The target is a CARD domain-containing protein from Ignisphaera aggregans, possibly a single domain of it: MVKRKRDRLSILFDILKALSEEPQNPTKLAVLVNMPYDRLKKILDELVEKGLLQYEEQGRVRIYSLSKDGCKVYEELRRVRKVLQDYGLLD

The starting binder is an antibody Fv: VH: EVQLVQSGAEVKKPGESLKISCKGSGYTFKYFPIGWVRQMPGKGLEWMGIIDPKNGNTRYSPSFQGQVTISADKSISTAYLQWSSLKASDTAMYYCARFHEDRDAFEFWGQGTLVTVSS VL: DIVMTQSPDSLAVSLGERATINCKSSQSVYNSKDKLNDLAWYQQKPGQPPKLLIYWADVQYSGVPDRFSGSGSGTDFTLTISSLQAEDVAVYYCQQSHSLPFTFGQGTKVEIK

Folding the sequences together gives this model.
Amino acid sequence: MVKRKRDRLSILFDILKALSEEPQNPTKLAVLVNMPYDRLKKILDELVEKGLLQYEEQGRVRIYSLSKDGCKVYEELRRVRKVLQDYGLLD
Amino acid sequence: EVQLVQSGAEVKKPGESLKISCKGSGYTFKYFPIGWVRQMPGKGLEWMGIIDPKNGNTRYSPSFQGQVTISADKSISTAYLQWSSLKASDTAMYYCARFHEDRDAFEFWGQGTLVTVSS
Amino acid sequence: DIVMTQSPDSLAVSLGERATINCKSSQSVYNSKDKLNDLAWYQQKPGQPPKLLIYWADVQYSGVPDRFSGSGSGTDFTLTISSLQAEDVAVYYCQQSHSLPFTFGQGTKVEIK
């Protein structure tokens, strides 16, 4: 039996959705999106570099949030997902 | 679930003091500014001011500067609006609302607190 | 202060027809750094608190029906309800968050004709 992996778009959506609700530290975010910390950290670094996320240092911990660009991408993804769900192409 | 629950309706006389509350739940209170909005009977919405609960920084509309005090106690996730001496013209509905700095909008609103000031 | 002026003050629209509400700001609410308009739309039904419909002038907030759309830039903005439903009877407000003090339009009352 072949186990399906969550694709990159689904992973991106899960991260953006969690951060759209409120800022998160990476440990809590890893739990929220069901992802190993080390893998998530690489994705967060990439998303910050691309300008979709931002962070604030609070002591030794980074608190991540969506940038305005990240919010815009999230809302576009959410609308596309709703359209596909309305057509029965997503659950 | 994000909720802003305001204290109950108040009936007051001119000259009395009042402090009304707005308790946030279902989210991390200190991450989001809380604004206060007045709506006089049959009238539109008026922004009164906003507080950042993280540091207590507060900004007021010029129309309300010196007329009210906005404060917060982040240890109990509560914002406050208070008057030292109410006037009959303070009769209105008062809303608290959670501001999202990266969306530039008030996403969640309390149910409102009706304040009636009459002889 | 940025003055927000809505038109009309009230309108009556038949069920299923289009309702159009205009909002004009006394100064541009366009932020050149992020290339977004600092303009939101709220719905207030009788006896209820306001509810966010649109932010950044044209982005629907989560859970808002597709019939609500926003458009415009700079100083001229429009809220459109493409097919008015009975539950859309409300007062609608535009609001700028470009500069303090934040300011609302005076409101537009939408009724069923």
């Amino acid at each position: 039996m072949v186990k399906r992996k969550r694709d990159r778009l689904s992973i991106l959506f899960d991260i953006l959705k969690a951060l759209s609700e409120e800022p998160q530290n990476p440990t809590k975010l890893a739990v929220l999106v069901n992802m190993p910390y080390d893998r998530l950290k690489k994705i967060l670094d990439e998303l910050v570099e691309k300008g979709l996320l931002q962070y604030e240092e609070q002591g030794r911990v980074r608190i991540y949030s969506l940038s305005k660009d990240g919010c815009k991408v999230y809302e576009e993804l959410r609308r596309v997902r709703k359209v596909l769900q309305d057509y029965g192409l997503l659950d | 679930e994000v909720q802003l629950v305001q204290s109950g309706a108040e009936v007051k006389k001119p000259g009395e003091s009042l402090k009304i509350s707005c308790k946030g739940s279902g989210y991390t209170f200190k991450y989001f500014p809380i604004g206060w909005v007045r709506q006089m009977p049959g009238k539109g919405l008026e922004w009164m001011g906003i507080i950042d609960p993280k540091n207590g920084n507060t900004r007021y509309s010029p129309s309300f500067q010196g007329q009210v005090t906005i404060s917060a106690d982040k240890s109990i996730s509560t914002a406050y609006l208070q008057w030292s001496s109410l006037k009959a013209s303070d009769t209105a509905m008062y809303y608290c609302a959670r501001f999202h700095e990266d969306r530039d909008a008030f996403e969640f609103w309390g149910q409102g607190t009706l304040v009636t000031v009459s002889s | 202060d940025i003055v927000m002026t809505q038109s009309p003050d009230s309108l009556a629209v038949s069920l299923g027809e289009r309702a159009t509400i205009n909002c004009k700001s006394s100064q541009s609410v366009y932020n050149s750094k992020d290339k977004l308009n600092d303009l939101a739309w709220y719905q207030q039904k009788p006896g209820q608190p306001p509810k966010l419909l649109i932010y950044w002038a044209d982005v629907q907030y989560s859970g808002v029906p597709d019939r609500f759309s926003g458009s415009g830039s700079g100083t001229d903005f429009t809220l459109t309800i493409s097919s008015l439903q009975a539950e859309d009877v409300a007062v609608y407000y535009c609001q700028q968050s470009h500069s303090l003090p934040f300011t609302f339009g005076q409101g537009t009352k939408v009724e069923i004709k």

Residues are numbered sequentially along each chain. The site centres on a target helix bearing K68, C71, K72, E75 and R78, which faces the light chain and CDR-H3. Nearby, the target's loop residues E22 and P23 meet CDR-H1, and its strand residue E56 forms a salt bridge with heavy-chain K54. Every structure and binding outcome described here is computed, not measured. Each variant is built on the best design so far, called the parent.

The first variant carries light-chain W56→I. The tryptophan, in CDR-L2, lies against target K68, C71 and K72. Owing to this replacement, the complex is predicted to weaken, and the parent stays. The variant has no reliable pose, so its contacts are unknown. A broad indole can cover a cysteine and the hydrocarbon stems of neighbouring lysines, a surface that isoleucine is probably too small to span.

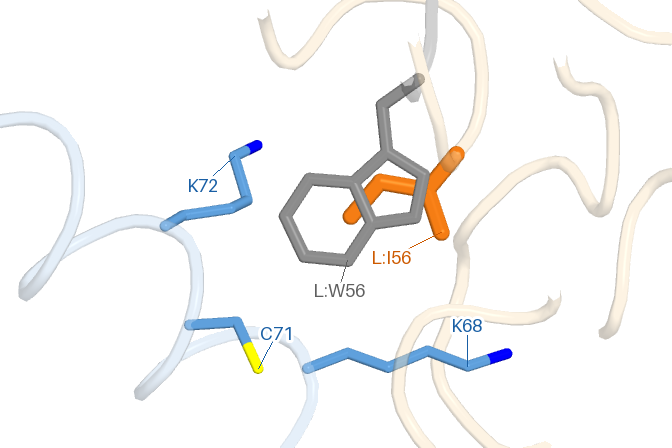
Light-chain W56→I beside target K68, C71 and K72, with the old side chain gray, the new one orange and target residues blue. In every panel, a dashed line is a polar contact in that particular model; the text goes by what most predictions agree on, which may be fewer bonds.

Heavy-chain R103→Y replaces a CDR-H3 arginine that forms a salt bridge with target E75. Judged against the parent, the variant's predicted hold is looser, and it is set aside. Its placement on the target is uncertain. Tyrosine can donate a hydrogen bond but has no positive charge to offer the glutamate, which plausibly explains the loss.

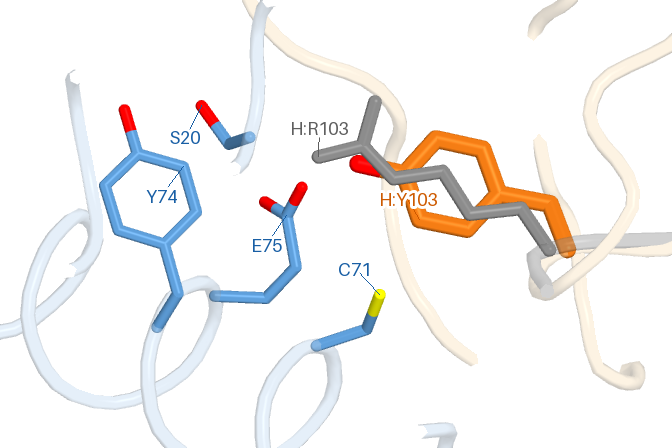
Heavy-chain R103→Y, overlaid on the parent's pose, with target S20, C71, Y74 and E75.

Heavy-chain Y31→N alters a CDR-H1 tyrosine that rests on target P23. Predicted affinity is compromised, and the tyrosine stays. No dependable pose emerges here either. Aromatic rings stack well on proline, and a small polar amide is likely a poor substitute.

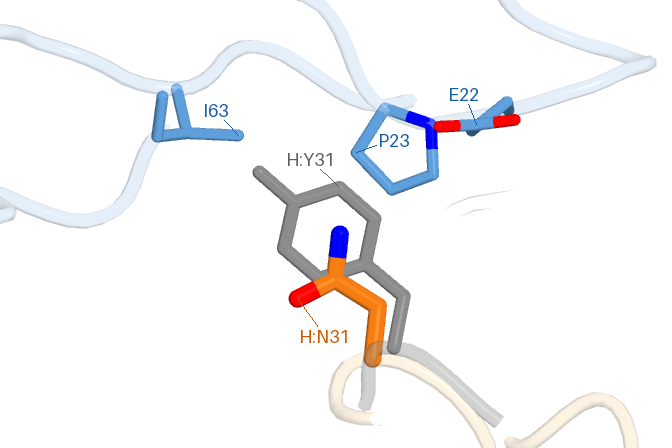
Heavy-chain Y31→N with target E22, P23 and I63.

The next variant combines heavy-chain H100→N and D102→E with light-chain V59→I. In CDR-H3, H100 grazes target S20 and D102 hydrogen-bonds to target Q54; in CDR-L2, V59 packs against target E75. In terms of predicted binding, the combination is an improvement and becomes the parent. Heavy-chain N100 makes no persistent contact, while E102 and light-chain I59 keep their predecessors' partners. The backbone of light-chain Q60 loses a hydrogen bond to target R78. These contacts do not explain the gain, and no single replacement can be credited.

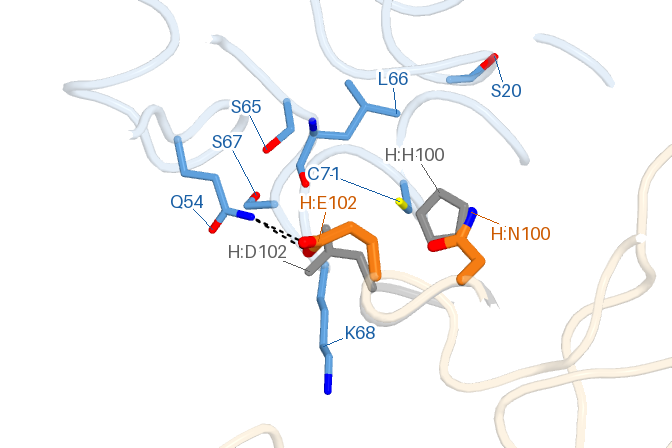
Heavy-chain D102→E and H100→N with target S20, Q54, L66, K68 and C71.

Heavy-chain E102→N then changes the glutamate bonded to target Q54. With this replacement the modelled complex strengthens, and the variant becomes the parent. The asparagine hydrogen-bonds to the backbone of target L66 instead. Its amide can donate to a backbone carbonyl, as a carboxylate cannot, and a neutral group may be easier to bury here.

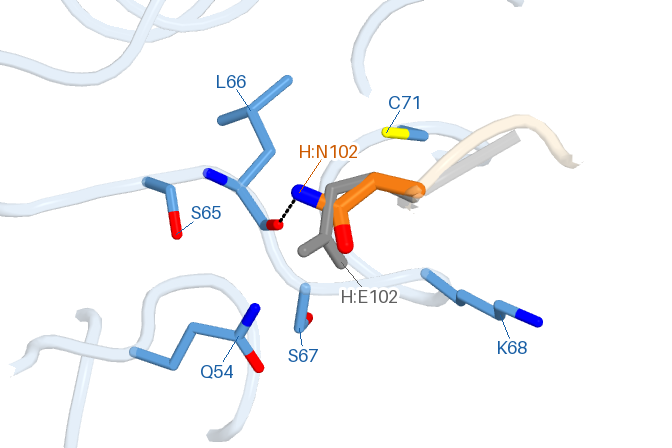
Heavy-chain E102→N with target Q54, L66, K68 and C71.

Heavy-chain Y27→H, Y31→W and R103→Y are made together. In the parent, Y27 of CDR-H1 only brushes target E22, Y31 lies on target P23 and I63, and R103 pairs with target E75. Against the parent, the predicted hold is far looser, and none is kept. The variant cannot be placed with confidence. R103→Y was unfavorable alone and probably contributes, but the effects of the CDR-H1 replacements cannot be separated.

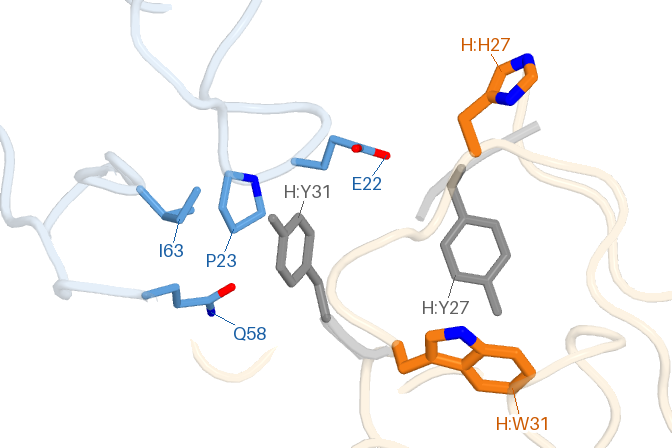
Heavy-chain Y31→W and Y27→H, overlaid on the parent's pose, with target E22, P23, Q58 and I63.

Another variant joins heavy-chain N102→D to light-chain D34→S and Y55→W. Heavy-chain N102 bonds to the backbone of target L66. On the light chain, D34 of CDR-L1 packs against target K68 and forms a salt bridge with it, and the framework residue Y55 both touches and hydrogen-bonds to target E75. Computed affinity is severely compromised, so the parent stands. Heavy-chain D102 now lies against target C71, light-chain S34 scarcely reaches target K68, and light-chain W55 meets target E75 without a hydrogen bond. The lost polar partnerships and the charge placed against cysteine are all possible causes.

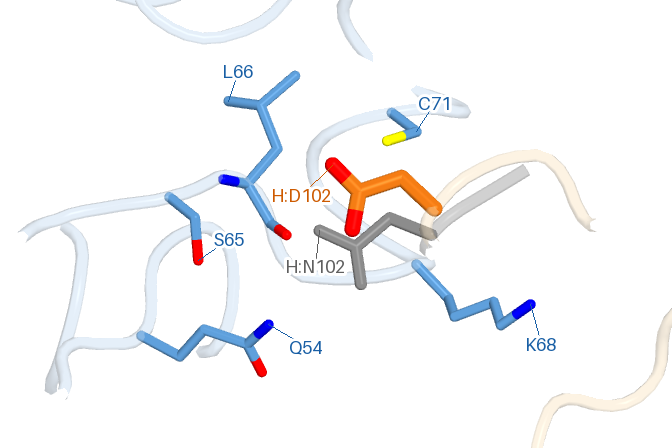
Heavy-chain N102→D with target Q54, S65, L66, K68 and C71.

Light-chain A57→G removes a methyl group from a CDR-L2 residue with no lasting target contact. For predicted binding this is an improvement, and it is carried forward. The glycine makes no steady contact either, but hydrogen bonds appear elsewhere: heavy-chain K30 reaches target Q58, and the backbones of heavy-chain E101 and N102 engage target K68. Glycine permits backbone angles that alanine disfavors, so it may let the loop relax and the whole Fv seat differently.

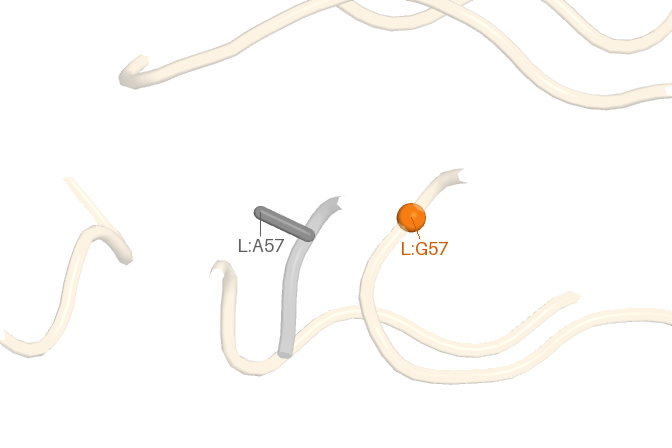
Light-chain A57→G, with no target residue near enough to be drawn.

Heavy-chain E101→P changes a CDR-H3 residue whose backbone bonds to target K68. As a result, the complex is expected to weaken, and the glutamate stays. Proline hardly touches that lysine. The backbone bond from heavy-chain N102 to it also disappears, as does packing of light-chain W56 on target E75. Proline restricts the backbone and lacks an amide hydrogen, either of which could disturb this stretch of loop.

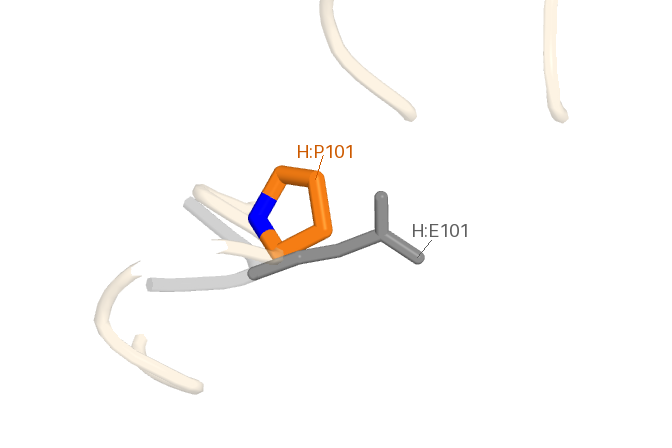
Heavy-chain E101→P, with no target residue within drawing range.

Heavy-chain N102→H replaces a residue that now bonds to the backbone of target L66, bonds through its own backbone to target K68, and packs against target C71. The variant's modelled hold is looser than the parent's, and it is dropped. Histidine only skims target Q54, S65, L66, K68 and C71. Heavy-chain E101 loses its bond to target K68, and light-chain W56 its contact with target E75. The rigid ring seems to fit poorly, so lacking a negative charge is apparently not enough at this position.

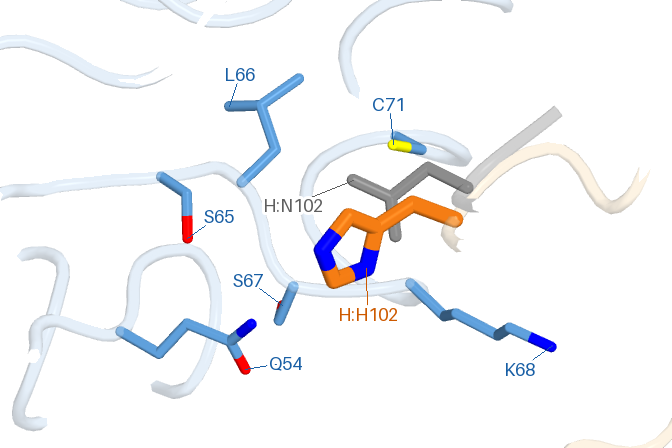
Heavy-chain N102→H with target Q54, S65, L66, S67, K68 and C71.

Heavy-chain Y27→D is paired with light-chain Y55→E. The first tyrosine lightly touches target E22, and the second hydrogen-bonds to target E75. Predicted affinity is greatly compromised, and both tyrosines stay. Heavy-chain D27 has no stable contact, while light-chain E55 brings its negative charge close to target E75. Heavy-chain T28 loses its backbone bond to target E22, F32 its packing on that residue, and E101 its bond to target K68. New contacts form from heavy-chain Y31 to target Q58 and from N102 to target S67 and K68, but evidently do not compensate. Charge repulsion and a disturbed CDR-H1 may both contribute.

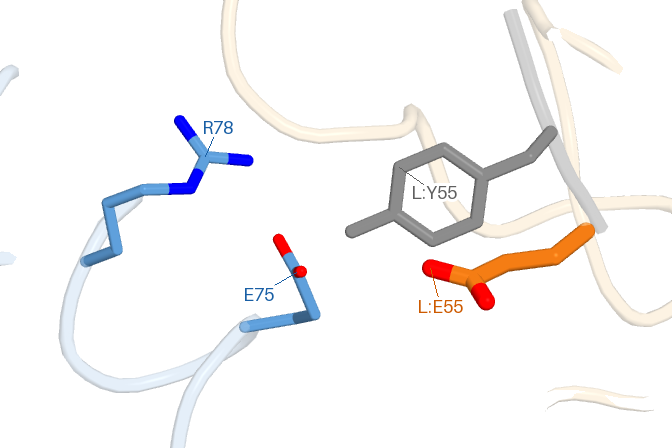
Light-chain Y55→E with target E75 and R78.

Light-chain Y55→W, now on its own, removes the hydroxyl bonded to target E75. In terms of predicted binding it is neither a gain nor a loss, and the parent is retained. Tryptophan packs against the glutamate instead, while heavy-chain E101 loses its bond to target K68. The tyrosine's hydrogen bond thus appears replaceable. This also points to heavy-chain N102→D or light-chain D34→S as the likelier cause of the earlier combined loss, although the parent has changed since then.

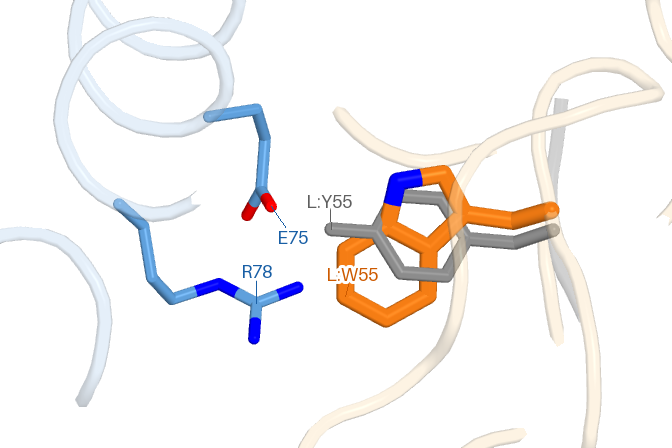
Light-chain Y55→W with target E75 and R78.

Heavy-chain Y31→N returns in the current parent, where the tyrosine covers target P23 and I63. Owing to the replacement, the computed complex weakens sharply, and it is rejected. Asparagine makes only glancing contact with target E22 and P23. Farther off, heavy-chain E101 and N102 lose their backbone bonds to target K68, and light-chain W56 leaves target E75. The ring probably serves as an anchor that helps position the other loops.

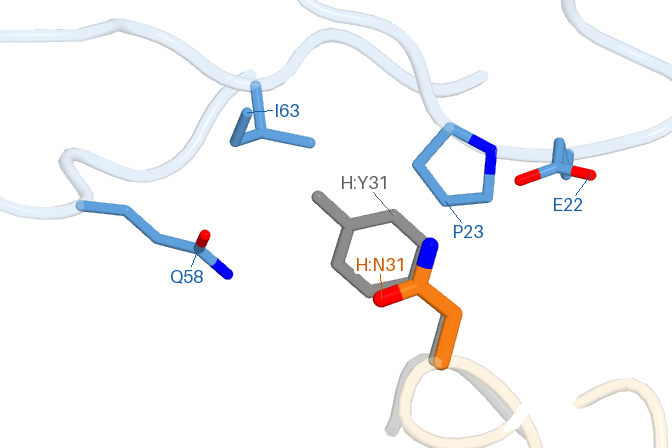
Heavy-chain Y31→N with target E22, P23, Q58 and I63.

Heavy-chain T28→R accompanies light-chain I59→L. The CDR-H1 threonine hydrogen-bonds to target E22 through both side chain and backbone, and the isoleucine rests on target E75. Relative to the parent, the expected hold is looser, and neither is adopted. Leucine keeps the packing, but arginine merely brushes target E22 and I63, forming no salt bridge. The lost threonine bonds are the likelier cause, though neither replacement is tested alone. An opposite charge seems no substitute for a short side chain in the proper geometry.

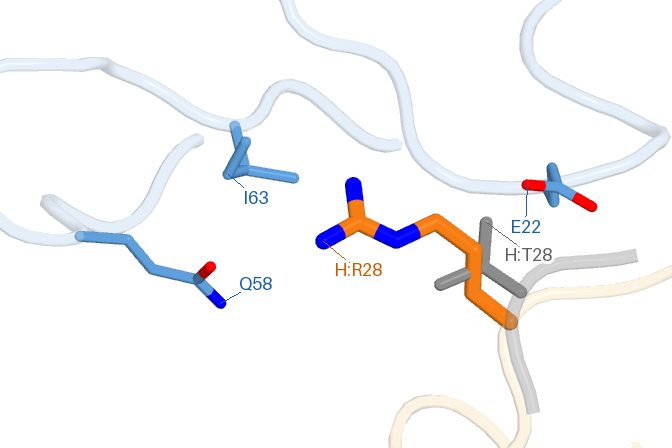
Heavy-chain T28→R with target E22, Q58 and I63.

Heavy-chain N102→L is combined with light-chain Y55→V. The asparagine contacts target L66, K68 and C71, and the tyrosine bonds to target E75. Predicted affinity is improved, and the variant becomes the parent. Leucine packs against target L66, K68 and C71 and preserves the backbone bond to the lysine, while valine makes no regular target contact. Heavy-chain R103 gains packing on target C71, and Y31 gives up target I63. A leucine, a cysteine and a lysine stem make a largely nonpolar patch that plausibly suits an aliphatic partner, but the gain belongs to the pair of replacements.

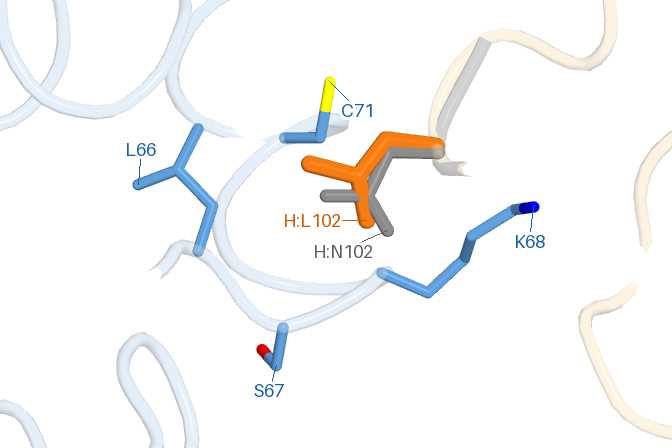
Heavy-chain N102→L with target L66, S67, K68 and C71.

Heavy-chain D104→E lengthens a CDR-H3 side chain that forms a salt bridge with target K68. Modelled binding neither gains nor loses, and the aspartate is kept. Glutamate maintains the bridge, although heavy-chain R103 loses a hydrogen bond to the backbone of target S20. The flexible lysine can probably accommodate an acid of either length.

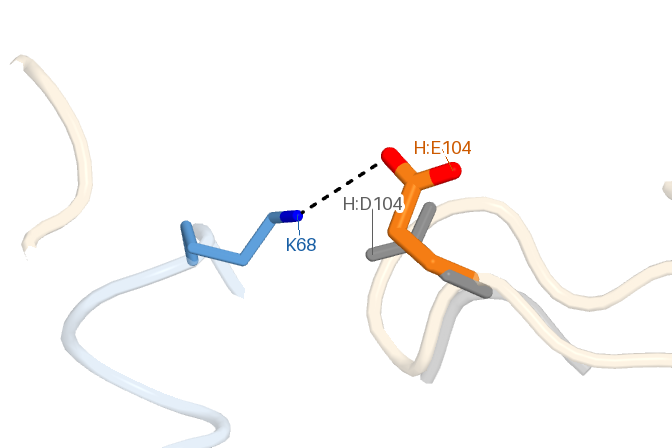
Heavy-chain D104→E with target K68.

The best design overall carries heavy-chain H100→N and D102→L and light-chain Y55→V, A57→G and V59→I. Its interface is modelled with confidence, and it is predicted to bind far better than the starting antibody: VH: EVQLVQSGAEVKKPGESLKISCKGSGYTFKYFPIGWVRQMPGKGLEWMGIIDPKNGNTRYSPSFQGQVTISADKSISTAYLQWSSLKASDTAMYYCARFNELRDAFEFWGQGTLVTVSS VL: DIVMTQSPDSLAVSLGERATINCKSSQSVYNSKDKLNDLAWYQQKPGQPPKLLIVWGDIQYSGVPDRFSGSGSGTDFTLTISSLQAEDVAVYYCQQSHSLPFTFGQGTKVEIK

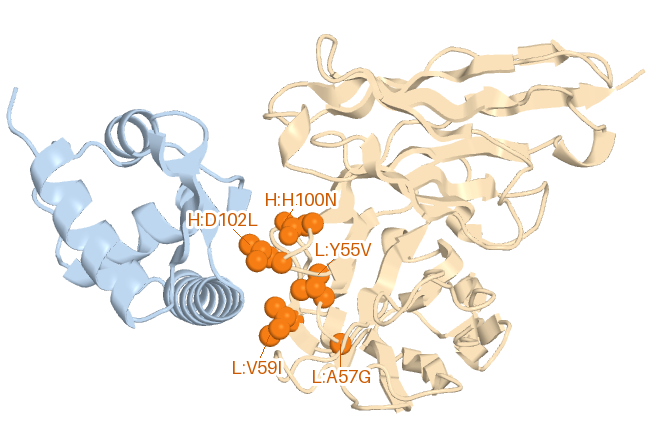
The whole final complex, with the target pale blue, the binder pale orange and side chains that differ from the start as orange spheres.

The predictions favor a binder that combines packing and complementary charge along the target helix. Target K68 is met by acids at light-chain 34 and heavy-chain 104, where aspartate and glutamate serve equally, and by the backbone of heavy-chain 101 and 102. Target E75 is best met by arginine at heavy-chain 103. Light-chain 56 calls for a broad aromatic over target C71 and K72, with glycine beside it at 57. Heavy-chain 102 favors a neutral side chain without a ring: asparagine, or leucine in the company of light-chain V55. At the target's E22–P23 loop, the models favor threonine at heavy-chain 28 for hydrogen bonding and tyrosine at 31 for packing.

The predictions disfavor shrinking heavy-chain Y31 or light-chain W56, trading heavy-chain R103 for tyrosine, and placing proline at heavy-chain 101 or an acid or histidine at 102. Light-chain 55 tolerates quite different neutral residues, but a negative charge there, next to target E75, is probably best avoided.